# Nanobody mutations against a pyrin domain-containing protein

The target is a pyrin domain-containing protein from Elopomorpha.

Target sequence: MPKSVRDRIIAVLDTLSKKQLIVFKHKLSELKIIGYGLIEKEITVQITQRLVSKFTEARAIARTAEVLRAIGLQDEADSLEQGENDRK

Starting nanobody (VHH), numbered sequentially: QVQLVESGGGLVQAEGSLRLSCLVSGDVFESAALGWYRQAPGKQREFVARIGRSGRISYADSVRGRFTISKDNSKKTLYLQMGSLQPEDTAVYYCRLNDDDVYWGQGTQVTVSS

A model of the two together, with the target as the first chain:
């Protein structure tokens, strides 16, 4: 059963350690995607909604994967982009 | 201090089943994201199955329908029930725990003979 773009992003972010999620949030701010002050206390569902609103569903997977790679989370980025949730 | 100990690996014939266990020491088990990864000789480590912090379960496409991930909070144990095993499932299987930091087990060998 295919998962939505939002569900795919939530599923990956939901697996990050607390330190990894903090680094992810800071990278979003560093890249000027979403300001850290807006997302500092948000949970993965809220952050995901902002990502999809910012990039549209068409681009949100690729852009989120770029941020994950930028902080060294290659396995998570590959999992998100390989369409394990979308094609399968 | 978090330690992960995998067990349950071994040699099994194709179409067989195995259950892997990962015993976690420490108080972080219930709040953590948990997962299984595997690495075959000469290949990069790959994702197999995960339970996220909210309880969401994900599987790699190559194992969906054949493998089942589960956990028992009272025993602090993560499980992977592997069915319909094929030679391409041969690998070292690693348990991973994500809480404040990322922790890995030492791995357990699974060998599926044809």
């Amino acid at each position: 059963m295919p998962k939505s773009v939002r569900d795919r992003i939530i599923a990956v972010l939901d697996t990050l350690s607390k330190k990894q999620l903090i680094v992810f949030k800071h990278k979003l701010s560093e890249l000027k995607i979403i300001g850290y002050g807006l997302i500092e206390k948000e949970i993965t569902v809220q952050i995901t909604q902002r990502l999809v609103s910012k990039f549209t569903e068409a681009r949100a997977i690729a852009r989120t994967a770029e941020v994950l790679r930028a902080i060294g989370l290659q396995d998570e980025a590959d999992s998100l982009e390989q369409g394990e949730n979308d094609r399968k | 201090q978090v330690q992960l100990v995998e067990s349950g690996g071994g040699l099994v014939q194709a179409e067989g089943s195995l259950r892997l266990s990962c015993l976690v020491s420490g108080d972080v088990f219930e709040s953590a994201a948990l997962g299984w990864y595997r690495q075959a000789p000469g290949k990069q480590r790959e994702f197999v199955a995960r339970i996220g912090r909210s309880g969401r379960i994900s599987y790699a496409d190559s194992v969906r329908g054949r493998f089942t991930i589960s956990k028992d909070n009272s025993k602090k144990t993560l499980y992977l029930q592997m069915g319909s095993l094929q030679p391409e499932d041969t690998a070292v299987y690693y348990c991973r725990l994500n809480d404040d930091d990322v922790y890995w087990g030492q791995g357990t060998q699974v060998t599926v003979s044809s």

All structures and binding outcomes here are computed predictions, not measurements.

## Trial 1

Mutating A to I at position 33, in CDR1, is predicted to impair binding severely. The original alanine rests against target T15, whereas the variant cannot be placed reliably on the target. There may be too little room here for a branched side chain. The starting design remains the template.

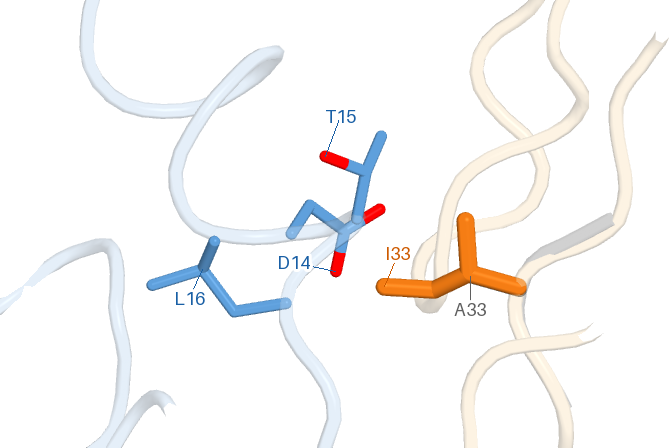
A to I at position 33, overlaid on the earlier pose near target D14, T15 and L16, with the old side chain gray, the new one orange and target residues blue. These views use one predicted model apiece and draw its polar contacts as dashes; only those that persist from model to model count as bonds in the text.

## Trial 2

With S to P at position 54, in CDR2, the modelled interface improves. Serine's hydrogen bonds to target D14 give way to packing by the proline ring, so they appear dispensable. Binder R53 gains contact with target L16 and S17, and the backbone of framework F47 bonds to target Q82. Binder R53 loses a backbone bond to target D14, and CDR3 loses contacts with target S17 and K18. This variant becomes the template.

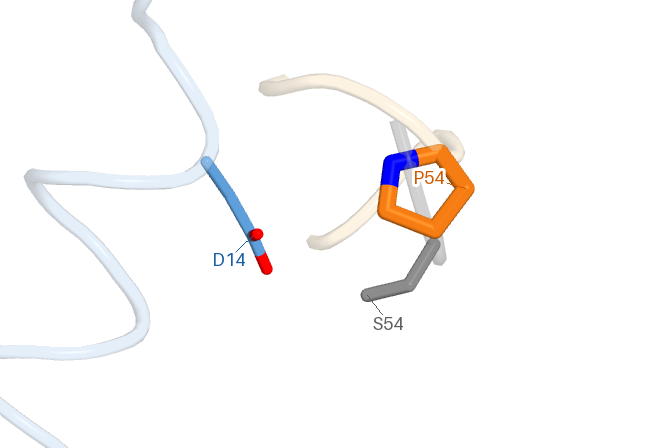
S to P at position 54, beside target D14.

## Trial 3

R to F at position 56 and S to I at position 58 (CDR2), with D to S at position 99 (CDR3), are strongly disfavored by the calculation. In the template, R56 lies against target I10 and A11 and forms a salt bridge with D14, which phenylalanine cannot do. Binder S58 only grazes target K3 and A11, and D99 has no consistent partner. No dependable complex emerges, and the cause cannot be assigned to one mutation.

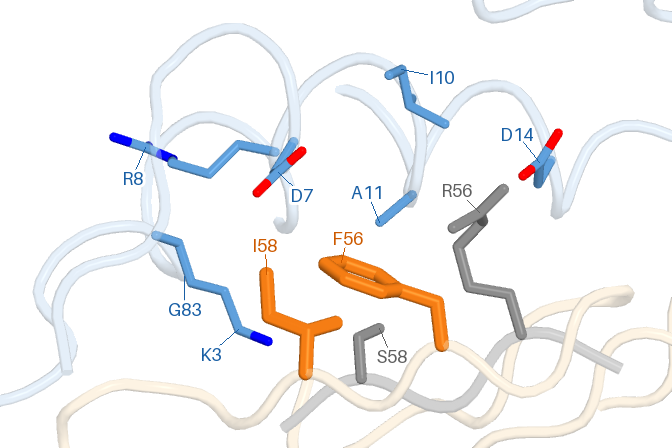
R to F at position 56 and S to I at position 58, near target K3, D7, I10, A11 and D14.

## Trial 4

Alone, S to I at position 58 is expected to give a much weaker binder. The variant has no trustworthy placement, a result that serine's faint contacts with target K3 and A11 do not explain. On this template, the mutation is enough to reproduce the previous outcome.

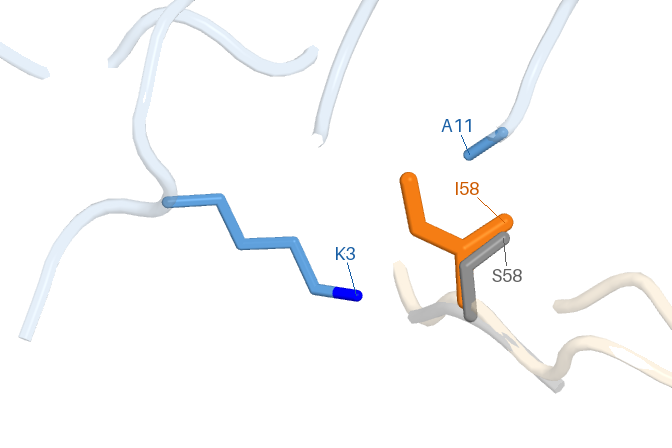
S to I at position 58, near target K3 and A11.

## Trial 5

Combining S to Q at position 58, R to I at position 96 and D to N at position 100 makes predicted binding far weaker, and the complex becomes uncertain. In the template's CDR3, R96 forms a salt bridge with target E76, while D100 hydrogen-bonds to target S17 and Q20 and lies against K19. Removing both charges may be costly, although the CDR2 mutation could also contribute.

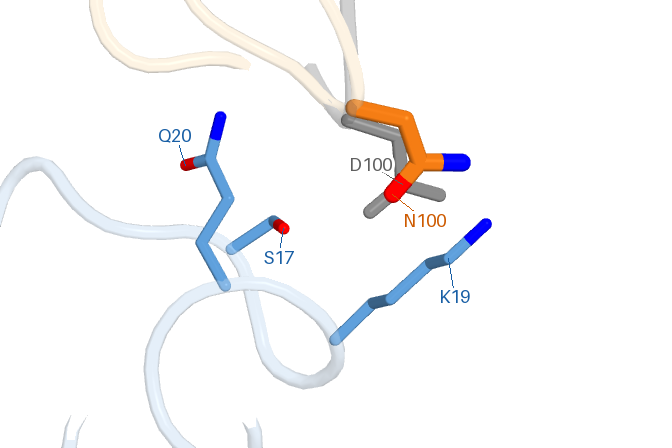
D to N at position 100, overlaid on the earlier pose near target S17, K19 and Q20.

## Trial 6

V to T at position 28 and E to S at position 30 (CDR1), with D to S at position 99, are favored by the calculation. Neither CDR1 position has a consistent target contact before or after, and S99 merely brushes target S17 and Q20. Binder R53 gains packing against target T15, while R56 loses it against I10. These small differences do not clearly explain the gain. All three mutations enter the template.

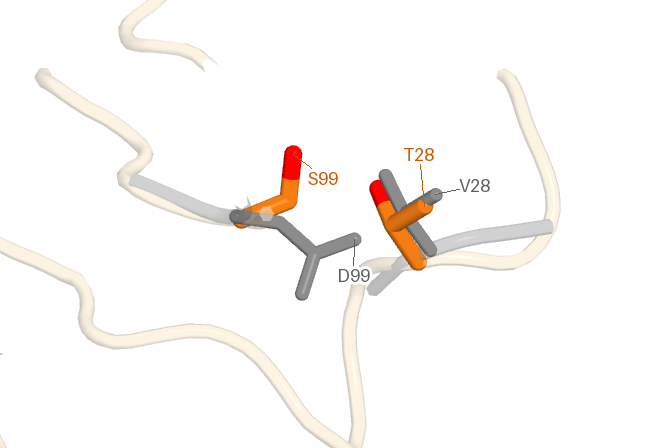
D to S at position 99 and V to T at position 28, with no target residue close enough to draw.

## Trial 7

After R to I at position 56, S to D at position 99 and D to Y at position 100, the modelled interface deteriorates sharply. The template has salt bridges from binder R56 to target D14 and from binder D100 to target K19. Neither isoleucine nor tyrosine can form them, which may matter, but the variant's placement is too uncertain to show what replaces them.

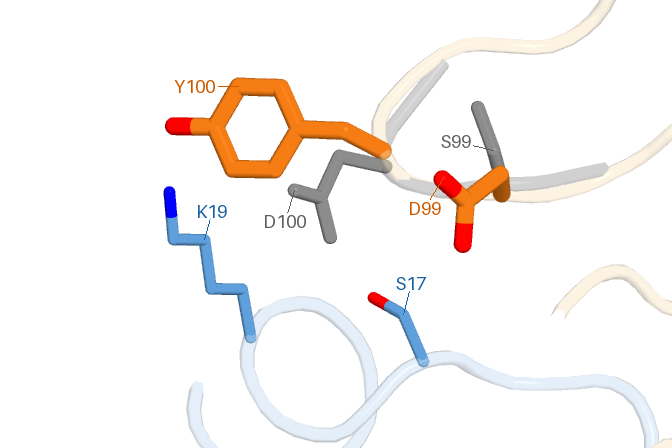
D to Y at position 100 and S to D at position 99, overlaid on the earlier pose near target S17 and K19.

## Trial 8

R to E at position 50, S to R at position 58 and S to G at position 99 are together predicted to impair binding greatly, leaving no credible complex. In the template, CDR2 residue R50 hydrogen-bonds to target S79, while both serines make only marginal contact. Glutamate is shorter and could be repelled by nearby target E76, but its effect is not isolated.

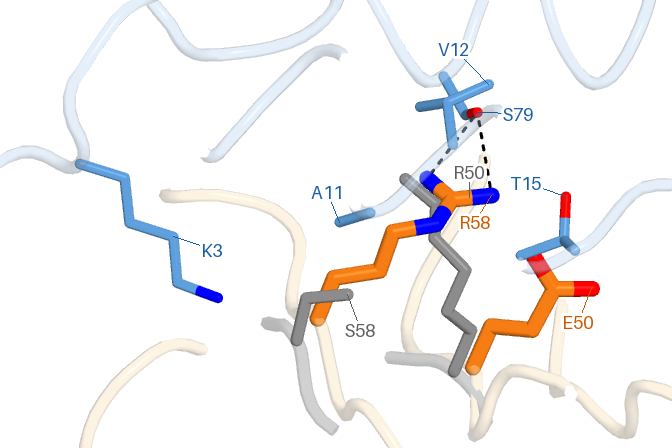
S to R at position 58 and R to E at position 50, near target K3, A11, V12, T15 and S79.

## Trial 9

A variant with R to H at position 53, R to H at position 96 and N to Q at position 98 is expected to be a far weaker binder. Its position on the target is unresolved. In the template, R53 hydrogen-bonds to the target backbone from D14 to L16, R96 pairs with target E76, and N98 bonds to target Q20 and the T15 backbone. Histidine lacks arginine's reach and reliable charge, and glutamine is longer than asparagine, so these polar contacts may no longer line up.

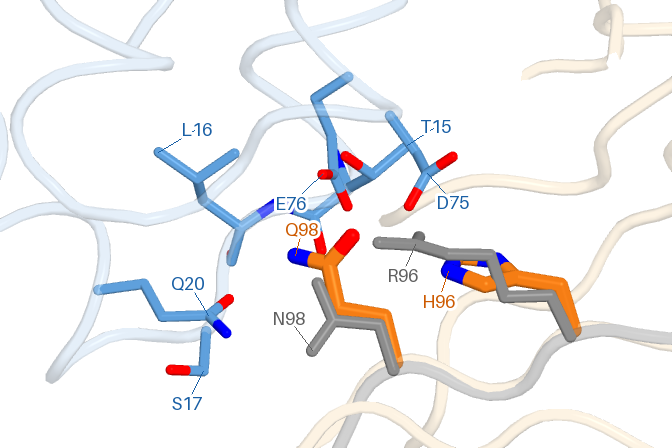
N to Q at position 98 and R to H at position 96, overlaid on the earlier pose near target T15, S17, Q20 and E76.

## Trial 10

The calculation strongly disfavors G to V at position 52, in CDR2. Valine presses against target D14 and T15, which glycine only skims, and new hydrogen bonds join binder S58 to target K3 and binder N98 to target E76. However, neighboring R53 loses its backbone pairing with target D14 and its contacts with T15. The added bulk probably keeps the loop from seating closely.

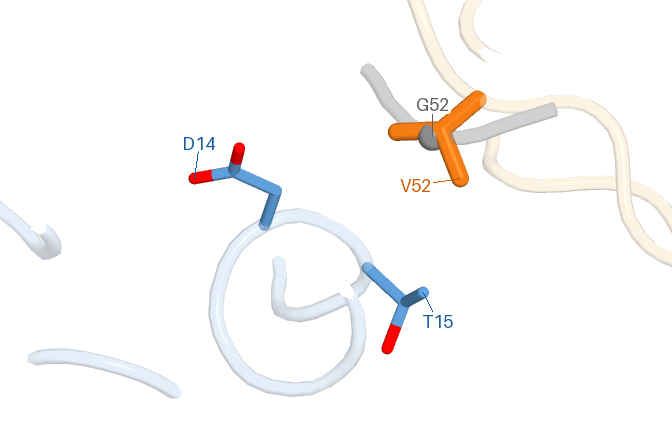
G to V at position 52, beside target D14 and T15.

## Trial 11

Predicted binding is much weaker with N to Y at position 98, S to Q at position 99 and D to Q at position 100, and no reliable arrangement is found. These larger CDR3 side chains may disturb the bonds from binder N98 to target T15 and Q20. Neutral glutamine also cannot retain D100's salt bridge with target K19.

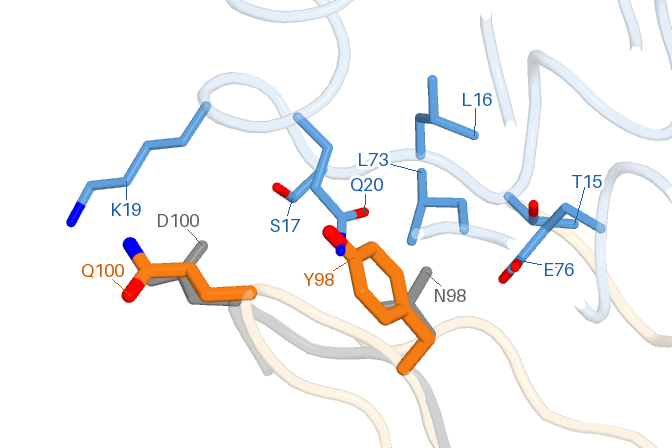
N to Y at position 98 and D to Q at position 100, overlaid on the earlier pose near target T15, S17, K19 and Q20.

## Trial 12

With P to L at position 54, S to D at position 99 and D to Y at position 100, the modelled interface deteriorates greatly. L54 keeps contact with target D14 and adds a backbone hydrogen bond. Binder D99 and Y100 form backbone bonds along target K18 and K19, but position 100 loses its salt bridge. The nanobody shifts, separating framework Y37 from target D75 and F47 from target S79 and Q82. These losses may outweigh the new loop contacts.

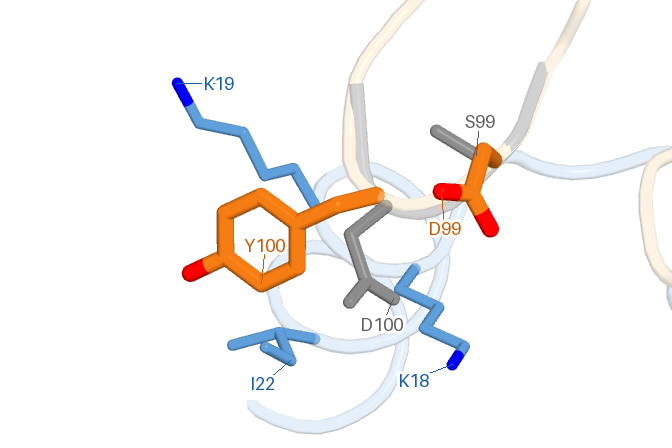
D to Y at position 100 and S to D at position 99, with the old binder overlaid on the new pose near target K18, K19 and I22.

## Trial 13

S to I at position 58, now on the trial 6 template, is again predicted to impair binding severely. Serine's light contact with target K3 and A11 offers no explanation, and the variant cannot be positioned with confidence. The mutations at positions 28, 30 and 99 do not rescue it.

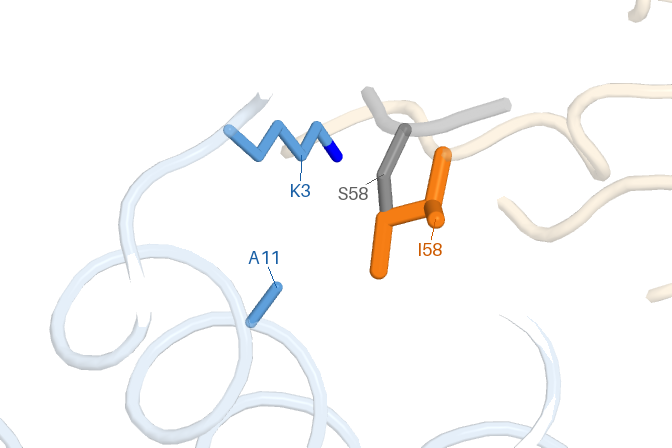
S to I at position 58, beside target K3 and A11.

## Trial 14

Together, P to L at position 54, R to F at position 56 and S to I at position 58 make predicted binding far stronger. L54 rests against target D14. F56 gives up arginine's salt bridge and lies across target D7 and A11, while I58 meets A11 and V12. The nanobody shifts, and its F47 moves from target S79 and Q82 to D75.

The three nonpolar side chains plausibly cover this target helix as one patch. Each has appeared in a disfavored variant, so the benefit seems to depend on their context and the shifted pose. This variant becomes the template.

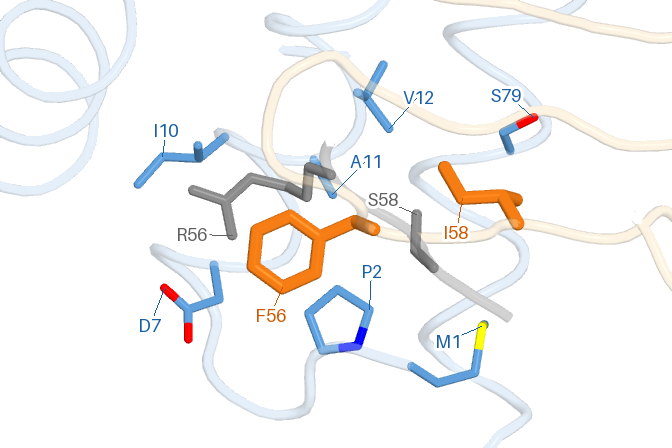
R to F at position 56 and S to I at position 58, near target D7, I10, A11 and V12.

## Trial 15

F to G at position 56 is expected to give a weaker binder. Glycine loses the ring's contacts with target D7 and A11, and binder R53 loses its hydrogen bond to the target D14 backbone. This single mutation suggests that F56 supplies useful packing in this pose. The template is retained.

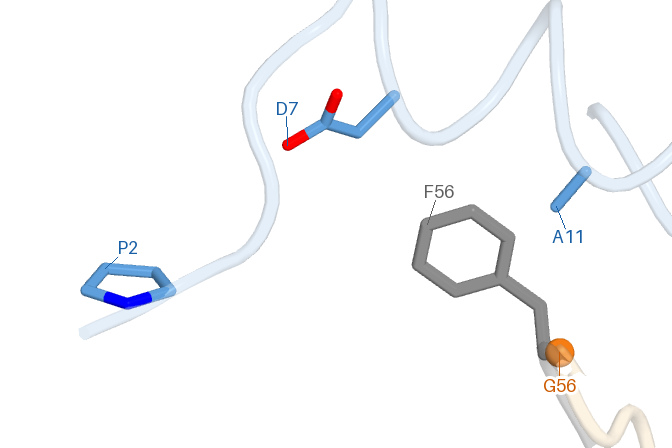
F to G at position 56, near target P2, D7 and A11.

## Trial 16

F to S at position 56, N to D at position 98 and D to P at position 101 are heavily disfavored by the calculation, and no convincing complex results. Serine cannot match the ring's coverage of target D7 and A11. Aspartate lacks the side-chain donor N98 can offer the target T15 backbone, and proline cannot keep the salt bridge from CDR3 residue D101 to target K19. Any of these may contribute.

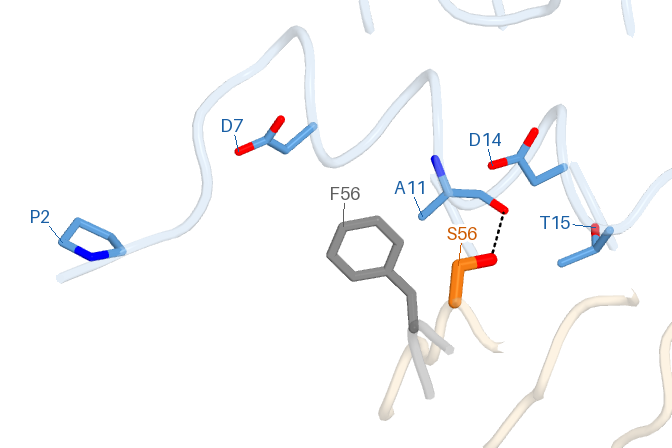
F to S at position 56, near target P2, D7, A11, D14 and T15.

## Final design and target preferences

The trial 14 variant is the best overall, with a confidently modelled interface and far stronger predicted binding than the starting design. It carries T28, S30, L54, F56, I58 and S99.

Final sequence: QVQLVESGGGLVQAEGSLRLSCLVSGDTFSSAALGWYRQAPGKQREFVARIGRLGFIIYADSVRGRFTISKDNSKKTLYLQMGSLQPEDTAVYYCRLNSDDVYWGQGTQVTVSS

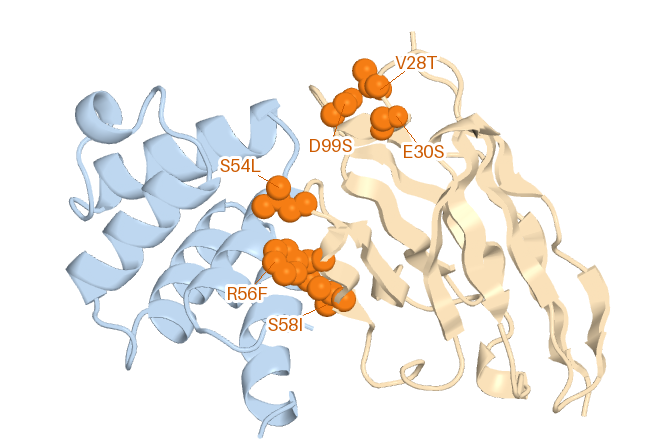
The final complex, with the target pale blue, the binder pale orange and side chains that differ from the start as orange spheres.

The predictions favor nonpolar CDR2 side chains, L54, F56 and I58 together, over target D7, A11, V12 and D14. Beside them, binder positions 33 and 52 appear to need small residues near target T15.

Polar contacts complete the modelled interface. Binder R53 bonds to the target backbone at D14 and L16, R50 to target S79, and N98 to target T15 and Q20. Binder S99 and D100 pair with the target backbone at K18 and K19. Salt bridges link binder R96 to target E76, D101 to target K19, and framework R64 to target D86. The calculations favor keeping this network, although its members were mutated only in combinations, if at all.

They disfavor branched side chains at binder positions 33 and 52, removing the ring at position 56, and introducing I58 without both of its CDR2 partners.